The target is Fumarase D from Shimwellia blattae: MAEKYVTLSSSEKGGHMDYRNHPLFPEMCRVIGQVVLEIHEFGLAPKSLVIAGMLRTTLAGKQHQLAPETRAAMEMAITLMAPPPDEAP

Our starting binder is a nanobody, numbered sequentially along its chain: QVQLQESGGGLVQAGGSLRLSCAASGSISSIYVLTWYRQAPGKQREWVATMSSLDGKFYASSVEGRFTLSRDNAKNTVYLQMNSLKPEDTAVYYCNLLQRRREYWGQGTQVTVSS

Predicted complex (target, then binder):
Amino acid sequence: MAEKYVTLSSSEKGGHMDYRNHPLFPEMCRVIGQVVLEIHEFGLAPKSLVIAGMLRTTLAGKQHQLAPETRAAMEMAITLMAPPPDEAP
Amino acid sequence: QVQLQESGGGLVQAGGSLRLSCAASGSISSIYVLTWYRQAPGKQREWVATMSSLDGKFYASSVEGRFTLSRDNAKNTVYLQMNSLKPEDTAVYYCNLLQRRREYWGQGTQVTVSS
Repeated sequence: MAEKYVTLSSSEKGGHMDYRNHPLFPEMCRVIGQVVLEIHEFGLAPKSLVIAGMLRTTLAGKQHQLAPETRAAMEMAITLMAPPPDEAP
Repeated sequence: QVQLQESGGGLVQAGGSLRLSCAASGSISSIYVLTWYRQAPGKQREWVATMSSLDGKFYASSVEGRFTLSRDNAKNTVYLQMNSLKPEDTAVYYCNLLQRRREYWGQGTQVTVSS
């Protein structure tokens, strides 16, 4: 380990907190809320994997019909809803 | 686990150019958001630019038109081309990767722009 941890990283806990100040955060919240309501109307629980799956399906089928900011906000939502990475076999 | 390494920083005269690299190693998702931030001494960290896995590119108003994002997927590397540099661009630049409920930070690379 050749370099010391950067002071910013070492002094700030919960790296996930920084995404709340990301410029895409408001559009991401809007998109998640819209998907949650759609899932509710289907009679399903809005679990993280369901939200991510619906967003992936929308991107696969409709990305060219979406504003660029909305597409990127959906990607950001998927990054937050997907399960943590597993260790490689 | 993912590790990020920034490189390409240095000392440059105002009006000059630098290209920063953020190289990622480890398990990289097909869906991610990569963001460049910068922090000058005594100031709050400032958002600079963001690239999504579907090639969405977004810039802070202070750098738009001067900074350009690109990537090389074969090398898992995102680049920040910085042109027309100003002394106000002097800062430590950090790359940040968001994927699979995790946030990763690089160690930072110093950019110093002299007048």

The site centres on a target helix bearing A72, E75, M76 and T79, together with a loop bearing D18 and H22. The binder's CDR1 and CDR2 lie against that helix, while CDR3 reaches its far end. Binder T35 and T50 hydrogen-bond to target H22, and binder R45 forms a salt bridge with target D18.

Every structure and binding effect here is computed, not observed. Each step mutates the best design so far, the incumbent, and is judged against it.

## Step 1: R100N

The R100N variant is predicted to bind the target better. In CDR3, the arginine's backbone hydrogen-bonds to that of target T79; the smaller, neutral asparagine rests against target P84 instead. The pose shifts, and binder E103 no longer sits close to target D18. Separating those negative charges may explain the gain. R100N joins the incumbent.

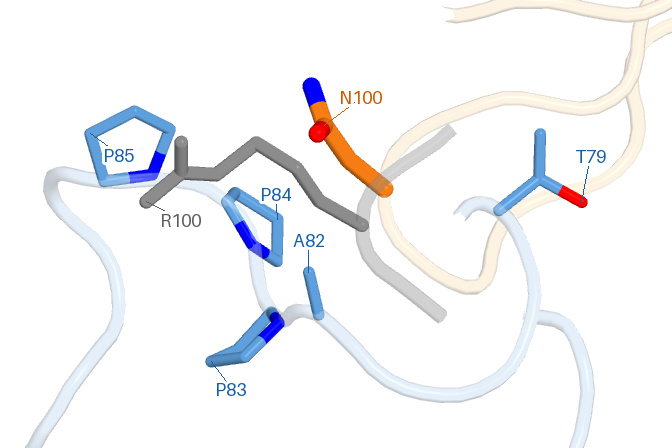
R100N near target T79 and P84, with the old side chain gray, the new one orange and target residues blue. Dashes in these pictures mark polar contacts in a single prediction; only those that persist from model to model count as bonds in the text.

## Step 2: I31N

Carrying I31N, the binder is impaired in predicted binding. This CDR1 isoleucine lies against target E75 and I78, whereas asparagine keeps only I78. The binder moves, gaining contacts with target E12, but its T50 leaves target H22 and its F58 leaves target A72. A polar amide probably covers this stretch of helix less well. We keep isoleucine.

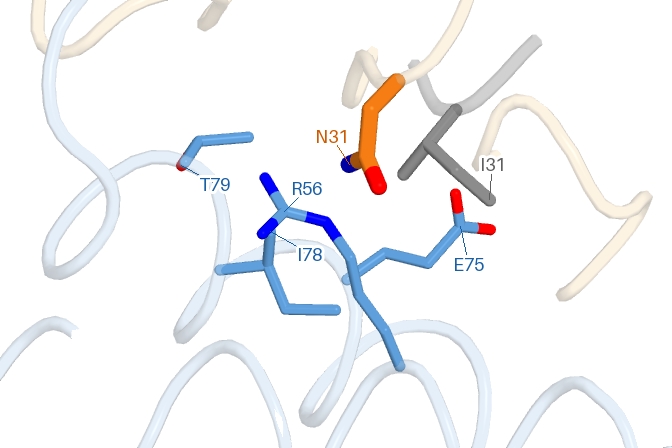
I31N with target R56, E75, I78 and T79.

## Step 3: S30W+V33N

Against the target, S30W+V33N is predicted to perform far worse than the incumbent. In CDR1, S30 has no consistent partner, while V33 touches target E75 and M76. The variant cannot be placed reliably. Added bulk at 30 or polarity beside the methionine could be responsible, but we cannot separate them. Both are dropped.

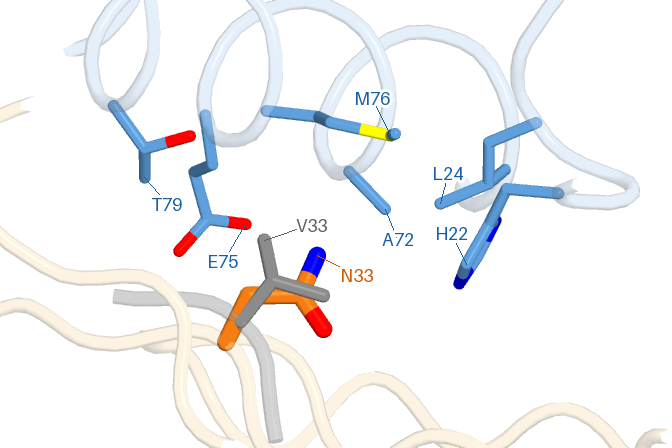
V33N, overlaid on the incumbent's pose, with target E75, M76 and T79.

## Step 4: L98V

With L98V, the modelled interaction is weaker than the incumbent's. This CDR3 leucine contacts target M76; the shorter valine meets target M17 instead. As the pose changes, binder R45 loses its salt bridge and binder T50 loses target H22. New contacts with target L24 and G15 apparently do not compensate, and leucine stays.

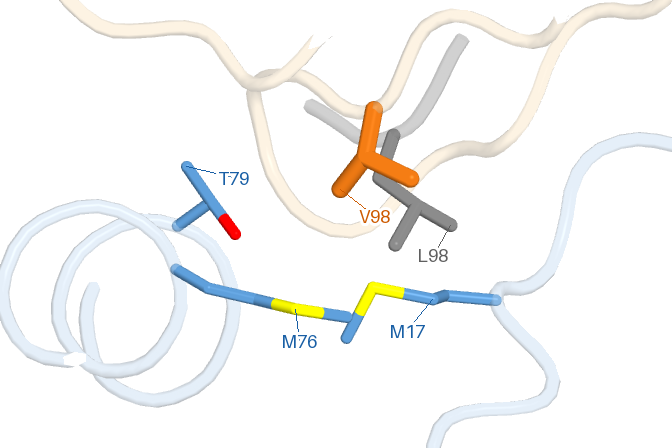
L98V with target M17, M76 and T79.

## Step 5: L54F

For predicted binding, L54F is strongly detrimental. The CDR2 leucine nestles against target L59 and E75, and its backbone hydrogen-bonds to E75. Phenylalanine keeps all of this and also reaches target Q63, so the contacts do not explain the loss. Touching more of the target need not mean fitting it better. We keep leucine.

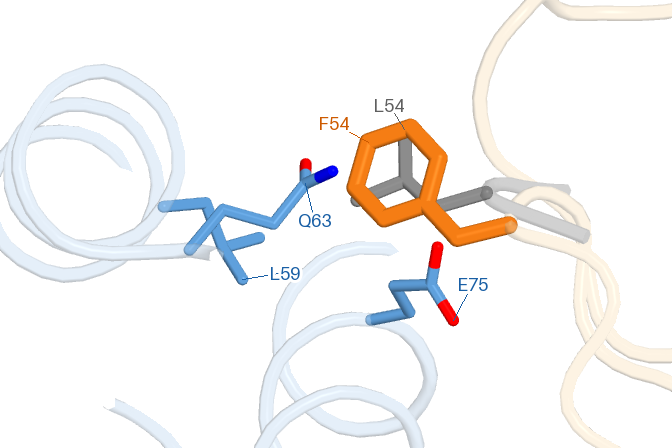
L54F with target L59, Q63 and E75.

## Step 6: L98I

The L98I variant is expected to bind worse. Like valine, isoleucine trades target M76 for M17, and the shifted binder loses the same contacts through its R45 and T50. Isoleucine is as large as leucine, which points to shape: branching next to the backbone may keep both replacements from reaching M76. The incumbent stands.

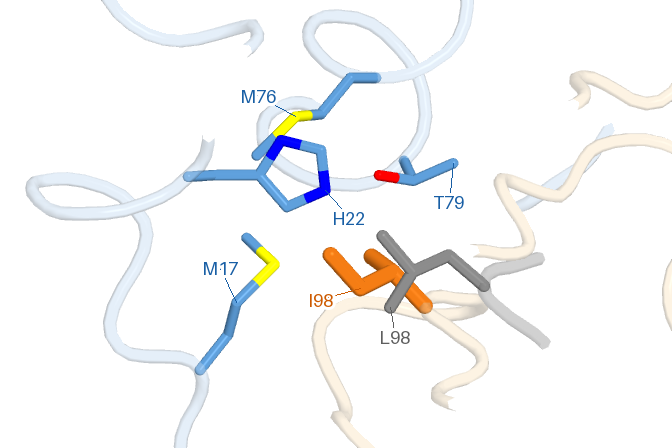
L98I with target M17, H22, M76 and T79.

## Step 7: Y32N

Carrying Y32N, the binder is severely impaired in computed binding. Either residue at this CDR1 position only grazes target E75 and T79. Yet the pose moves, costing binder R45 its salt bridge, binder T50 its hydrogen bond to target H22, and binder F58 its contact with target A72. The tyrosine may support the loop's shape, and we retain it.

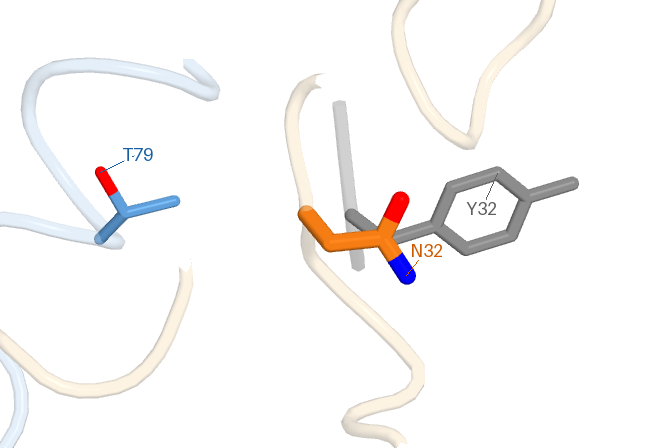
Y32N beside target T79.

## Step 8: S52T

In the prediction, S52T performs better than the incumbent. The CDR2 serine touches target A72 and hydrogen-bonds to target E75. Threonine preserves both interactions and also packs against E75. Its extra methyl group plausibly fills a little space while the hydroxyl goes on serving the carboxylate. S52T is carried forward alongside R100N.

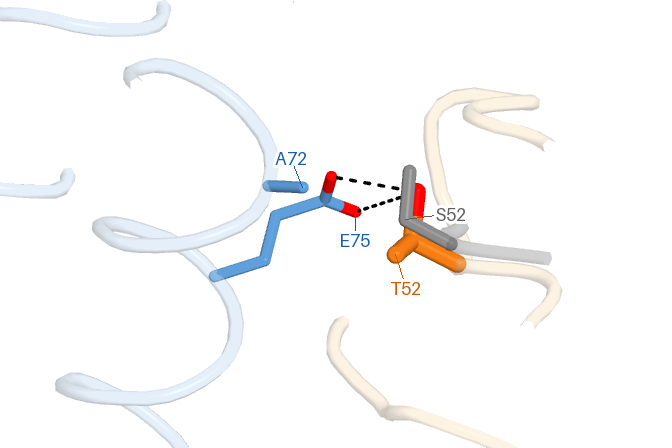
S52T with target A72 and E75.

## Step 9: R101N

With R101N, the predicted interaction roughly matches the incumbent's. This CDR3 arginine lies along target M81, A82 and P83 and hydrogen-bonds to the M81 backbone. Asparagine gives those up, retaining just the backbone-to-backbone bond with target T79. The long side chain therefore seems to add little, but with no gain from replacing it, arginine stays.

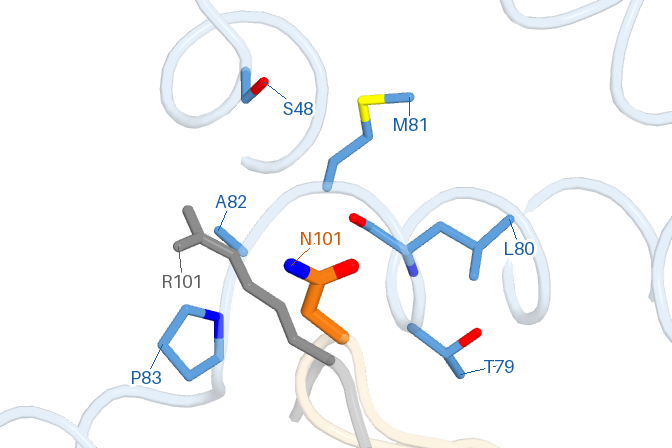
R101N with target T79, M81, A82 and P83.

## Step 10: R101D

For modelled binding, R101D is detrimental. Aspartate also gives up the arginine's side-chain contacts, although its backbone bonds to both target T79 and A82 in a shifted pose, and binder R102 gains target P84. Since the similarly sized asparagine is tolerated, charge is the likely problem: backbone carbonyls at the end of a helix are poor company for a carboxylate. We discard it.

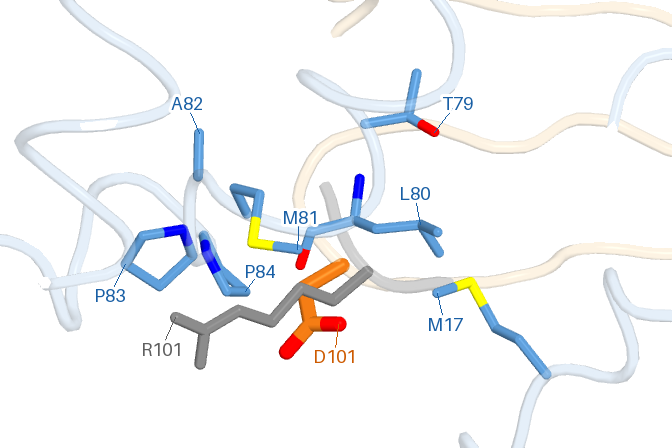
R101D with target T79, M81, A82 and P83.

## Step 11: T52Y

The T52Y variant is predicted to bind far worse. Threonine sits close against target A72 and E75, and with tyrosine no dependable pose emerges. Both have a hydroxyl, but tyrosine holds it at the end of a large ring, for which there is probably no room. Threonine remains.

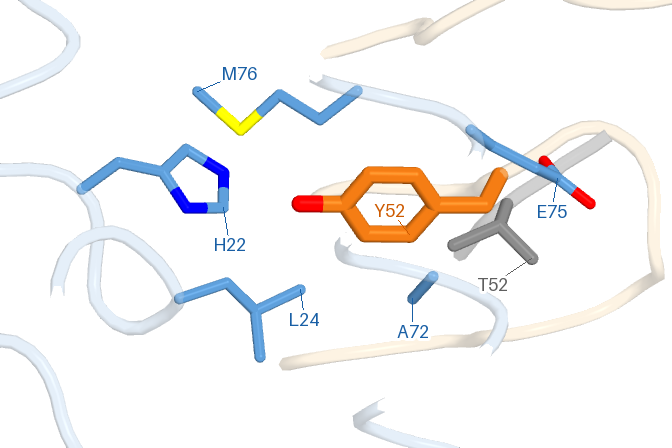
T52Y with target A72, E75 and M76.

## Step 12: T52K+R101K

Carrying T52K+R101K, the binder is greatly impaired in predicted binding. It has no trustworthy placement, so we cannot read new contacts. Lysine at 52 might seem a natural partner for target E75, but it is much longer than the threonine that fits there. That makes it the likelier culprit, though this pair cannot establish it. Neither mutation is kept.

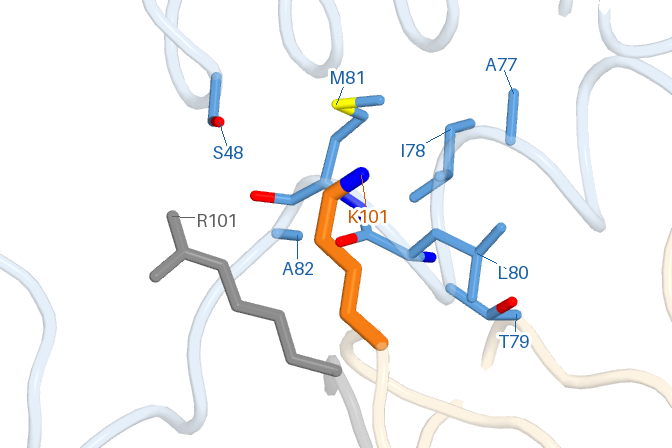
R101K, overlaid on the incumbent's pose, with target T79, L80, M81 and A82.

## Step 13: S30D+L98Y

Against the target, S30D+L98Y is computed to outperform the incumbent. Binder S30 only brushes target R56, while aspartate forms a salt bridge with it. Tyrosine at 98 keeps the leucine's contacts with target M76 and T79, adds M17 and H22, and hydrogen-bonds to the D18 backbone, linking the target's helix and loop.

The pose shifts, bringing the binder's N-terminus onto target E12, while binder R45 loses its salt bridge and binder T35 stops packing against target H22. Either mutation could account for the gain, and both go forward.

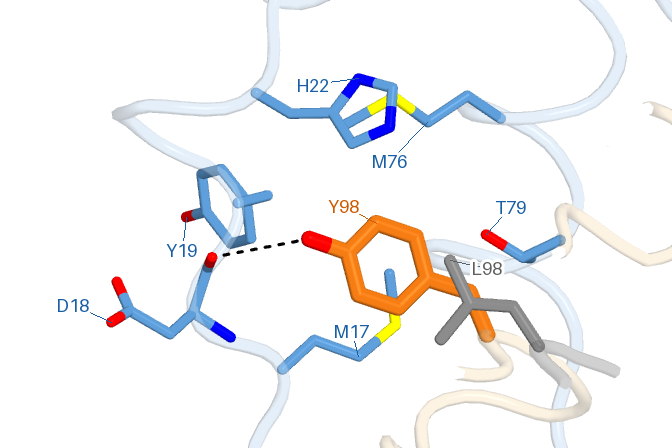
L98Y with target M17, D18, H22, M76 and T79.

## Step 14: I31L+R102M

With I31L+R102M, the modelled interaction is much weaker than the incumbent's. Locally, little changes: leucine still meets target E75 and I78, and the CDR3 methionine keeps target G14 and adds G15. However, binder D30 loses its salt bridge to target R56, and binder V2 and Q3 let go of target E12. Those losses may be the cause, though we cannot assign them to either mutation. Both are dropped.

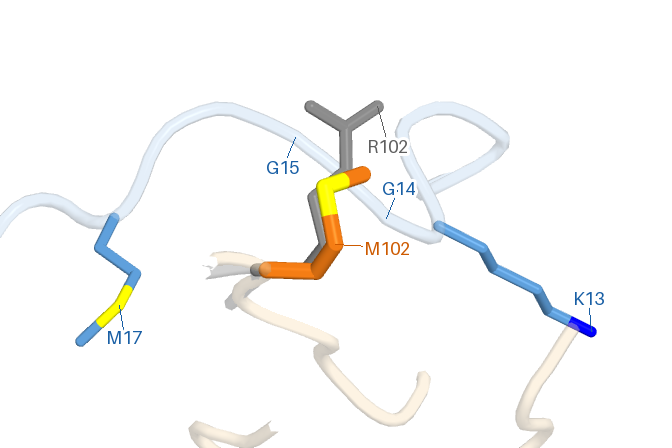
R102M with target K13, G14, G15 and M17.

## Step 15: T52Y

For predicted binding, T52Y is strongly detrimental on this incumbent too. Threonine's contacts with target A72 and E75 again give way to an unresolved pose. The changes at binder positions 30 and 98 do not appear to have made room for a ring, so threonine stays.

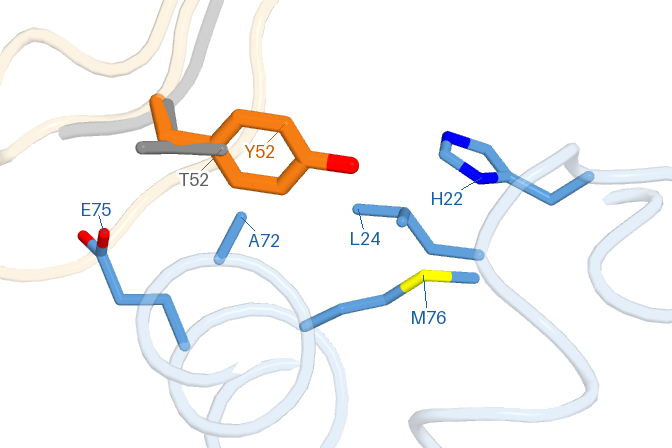
T52Y in the design carrying D30 and Y98, with target A72, E75 and M76.

## Step 16: L54W+R101K

The L54W+R101K variant is expected to bind worse. Tryptophan keeps the leucine's contacts and adds target Q63. Lysine keeps the arginine's and adds target M81, while binder V33 slips off target E75. These contacts offer little explanation. The phenylalanine result casts suspicion on a ring at 54, but neither mutation is isolated here. The incumbent stands.

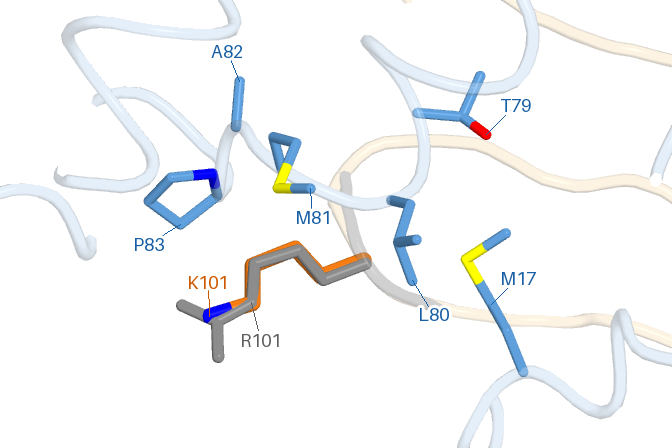
R101K with target T79, M81, A82 and P83.

## Step 17: F58E

Carrying F58E, the binder is badly impaired in computed binding. The CDR2 phenylalanine covers target P68, E69 and A72, and the glutamate variant finds no convincing pose. It removes a broad nonpolar surface and would put a negative charge near target E69; both effects could contribute. We keep phenylalanine.

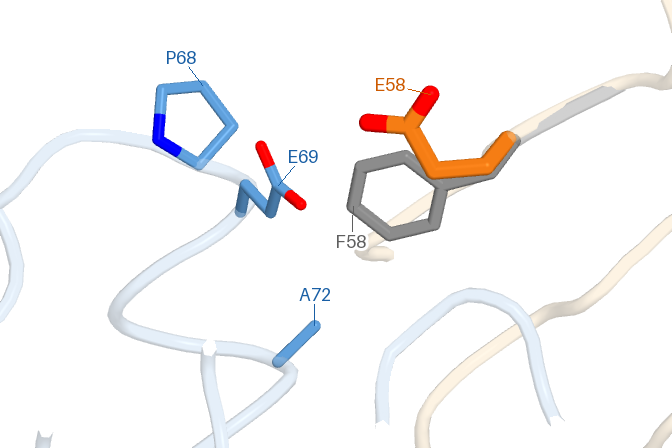
F58E, overlaid on the incumbent's pose, with target P68, E69 and A72.

## Step 18: R102K

R102K is predicted to perform on par with the incumbent. Both side chains rest against target G14, and the only loss is binder V33's contact with target E75. One long, positive residue apparently stands in for the other. With nothing gained, arginine remains.

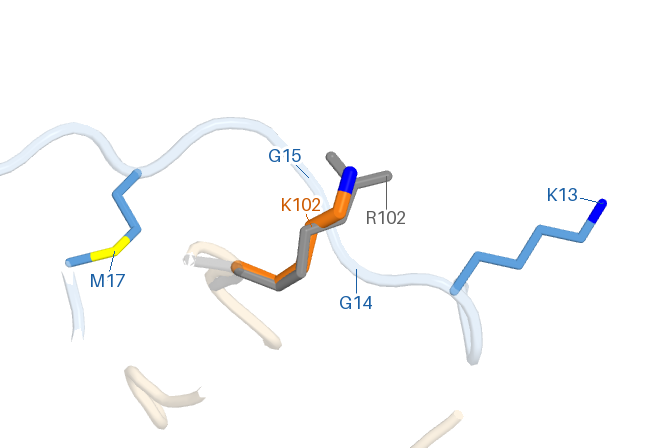
R102K with target K13, G14, G15 and M17.

## Step 19: S53Y+E103Q

With S53Y+E103Q, the predicted interaction is far weaker than the incumbent's. In CDR2, S53 hydrogen-bonds to target E75 through both backbone and side chain. In CDR3, E103 touches target M17 and bonds to the backbones of target G15 and D18. The variant has no reliable pose. Crowding by tyrosine is plausible, but the glutamine may also contribute. Neither is kept.

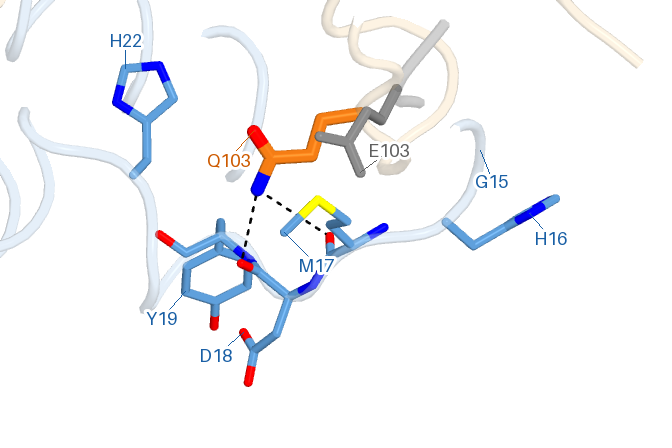
E103Q with target G15, M17 and D18.

## What the target asks of a binder

The best design carries S30D+S52T+L98Y+R100N: QVQLQESGGGLVQAGGSLRLSCAASGSISDIYVLTWYRQAPGKQREWVATMTSLDGKFYASSVEGRFTLSRDNAKNTVYLQMNSLKPEDTAVYYCNLYQNRREYWGQGTQVTVSS

Its interface is modelled with confidence, and it is predicted to bind far better than the starting nanobody.

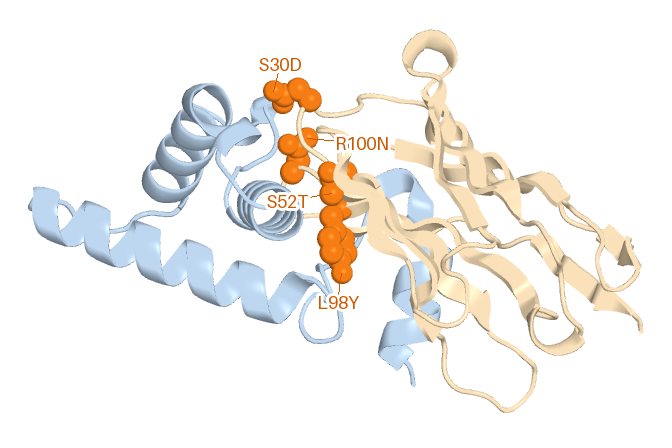
The whole final complex, with the target pale blue, the binder pale orange and side chains that differ from the start as orange spheres.

The predictions favor a close fit around target E75, with small hydroxyl residues at binder positions 52 and 53, particularly threonine at 52. Around these, they favor nonpolar cover for the helix from binder I31, V33, L54 and F58, with Y32 retained despite its slight contact.

They also favor the pairing of binder D30, facing target R56, with Y98, which spans the target's helix and loop. Binder T35 and T50 hold target H22, while binder E103 and the N-terminus engage the stretch from target E12 to D18. Asparagine is preferred over arginine at binder 100, whereas 101 tolerates asparagine and 102 tolerates lysine.

On the binder, the predictions argue against bulk at 52, aromatic rings at 54, valine or isoleucine at 98, asparagine at 31 or 32, and negative charge at 58 or 101.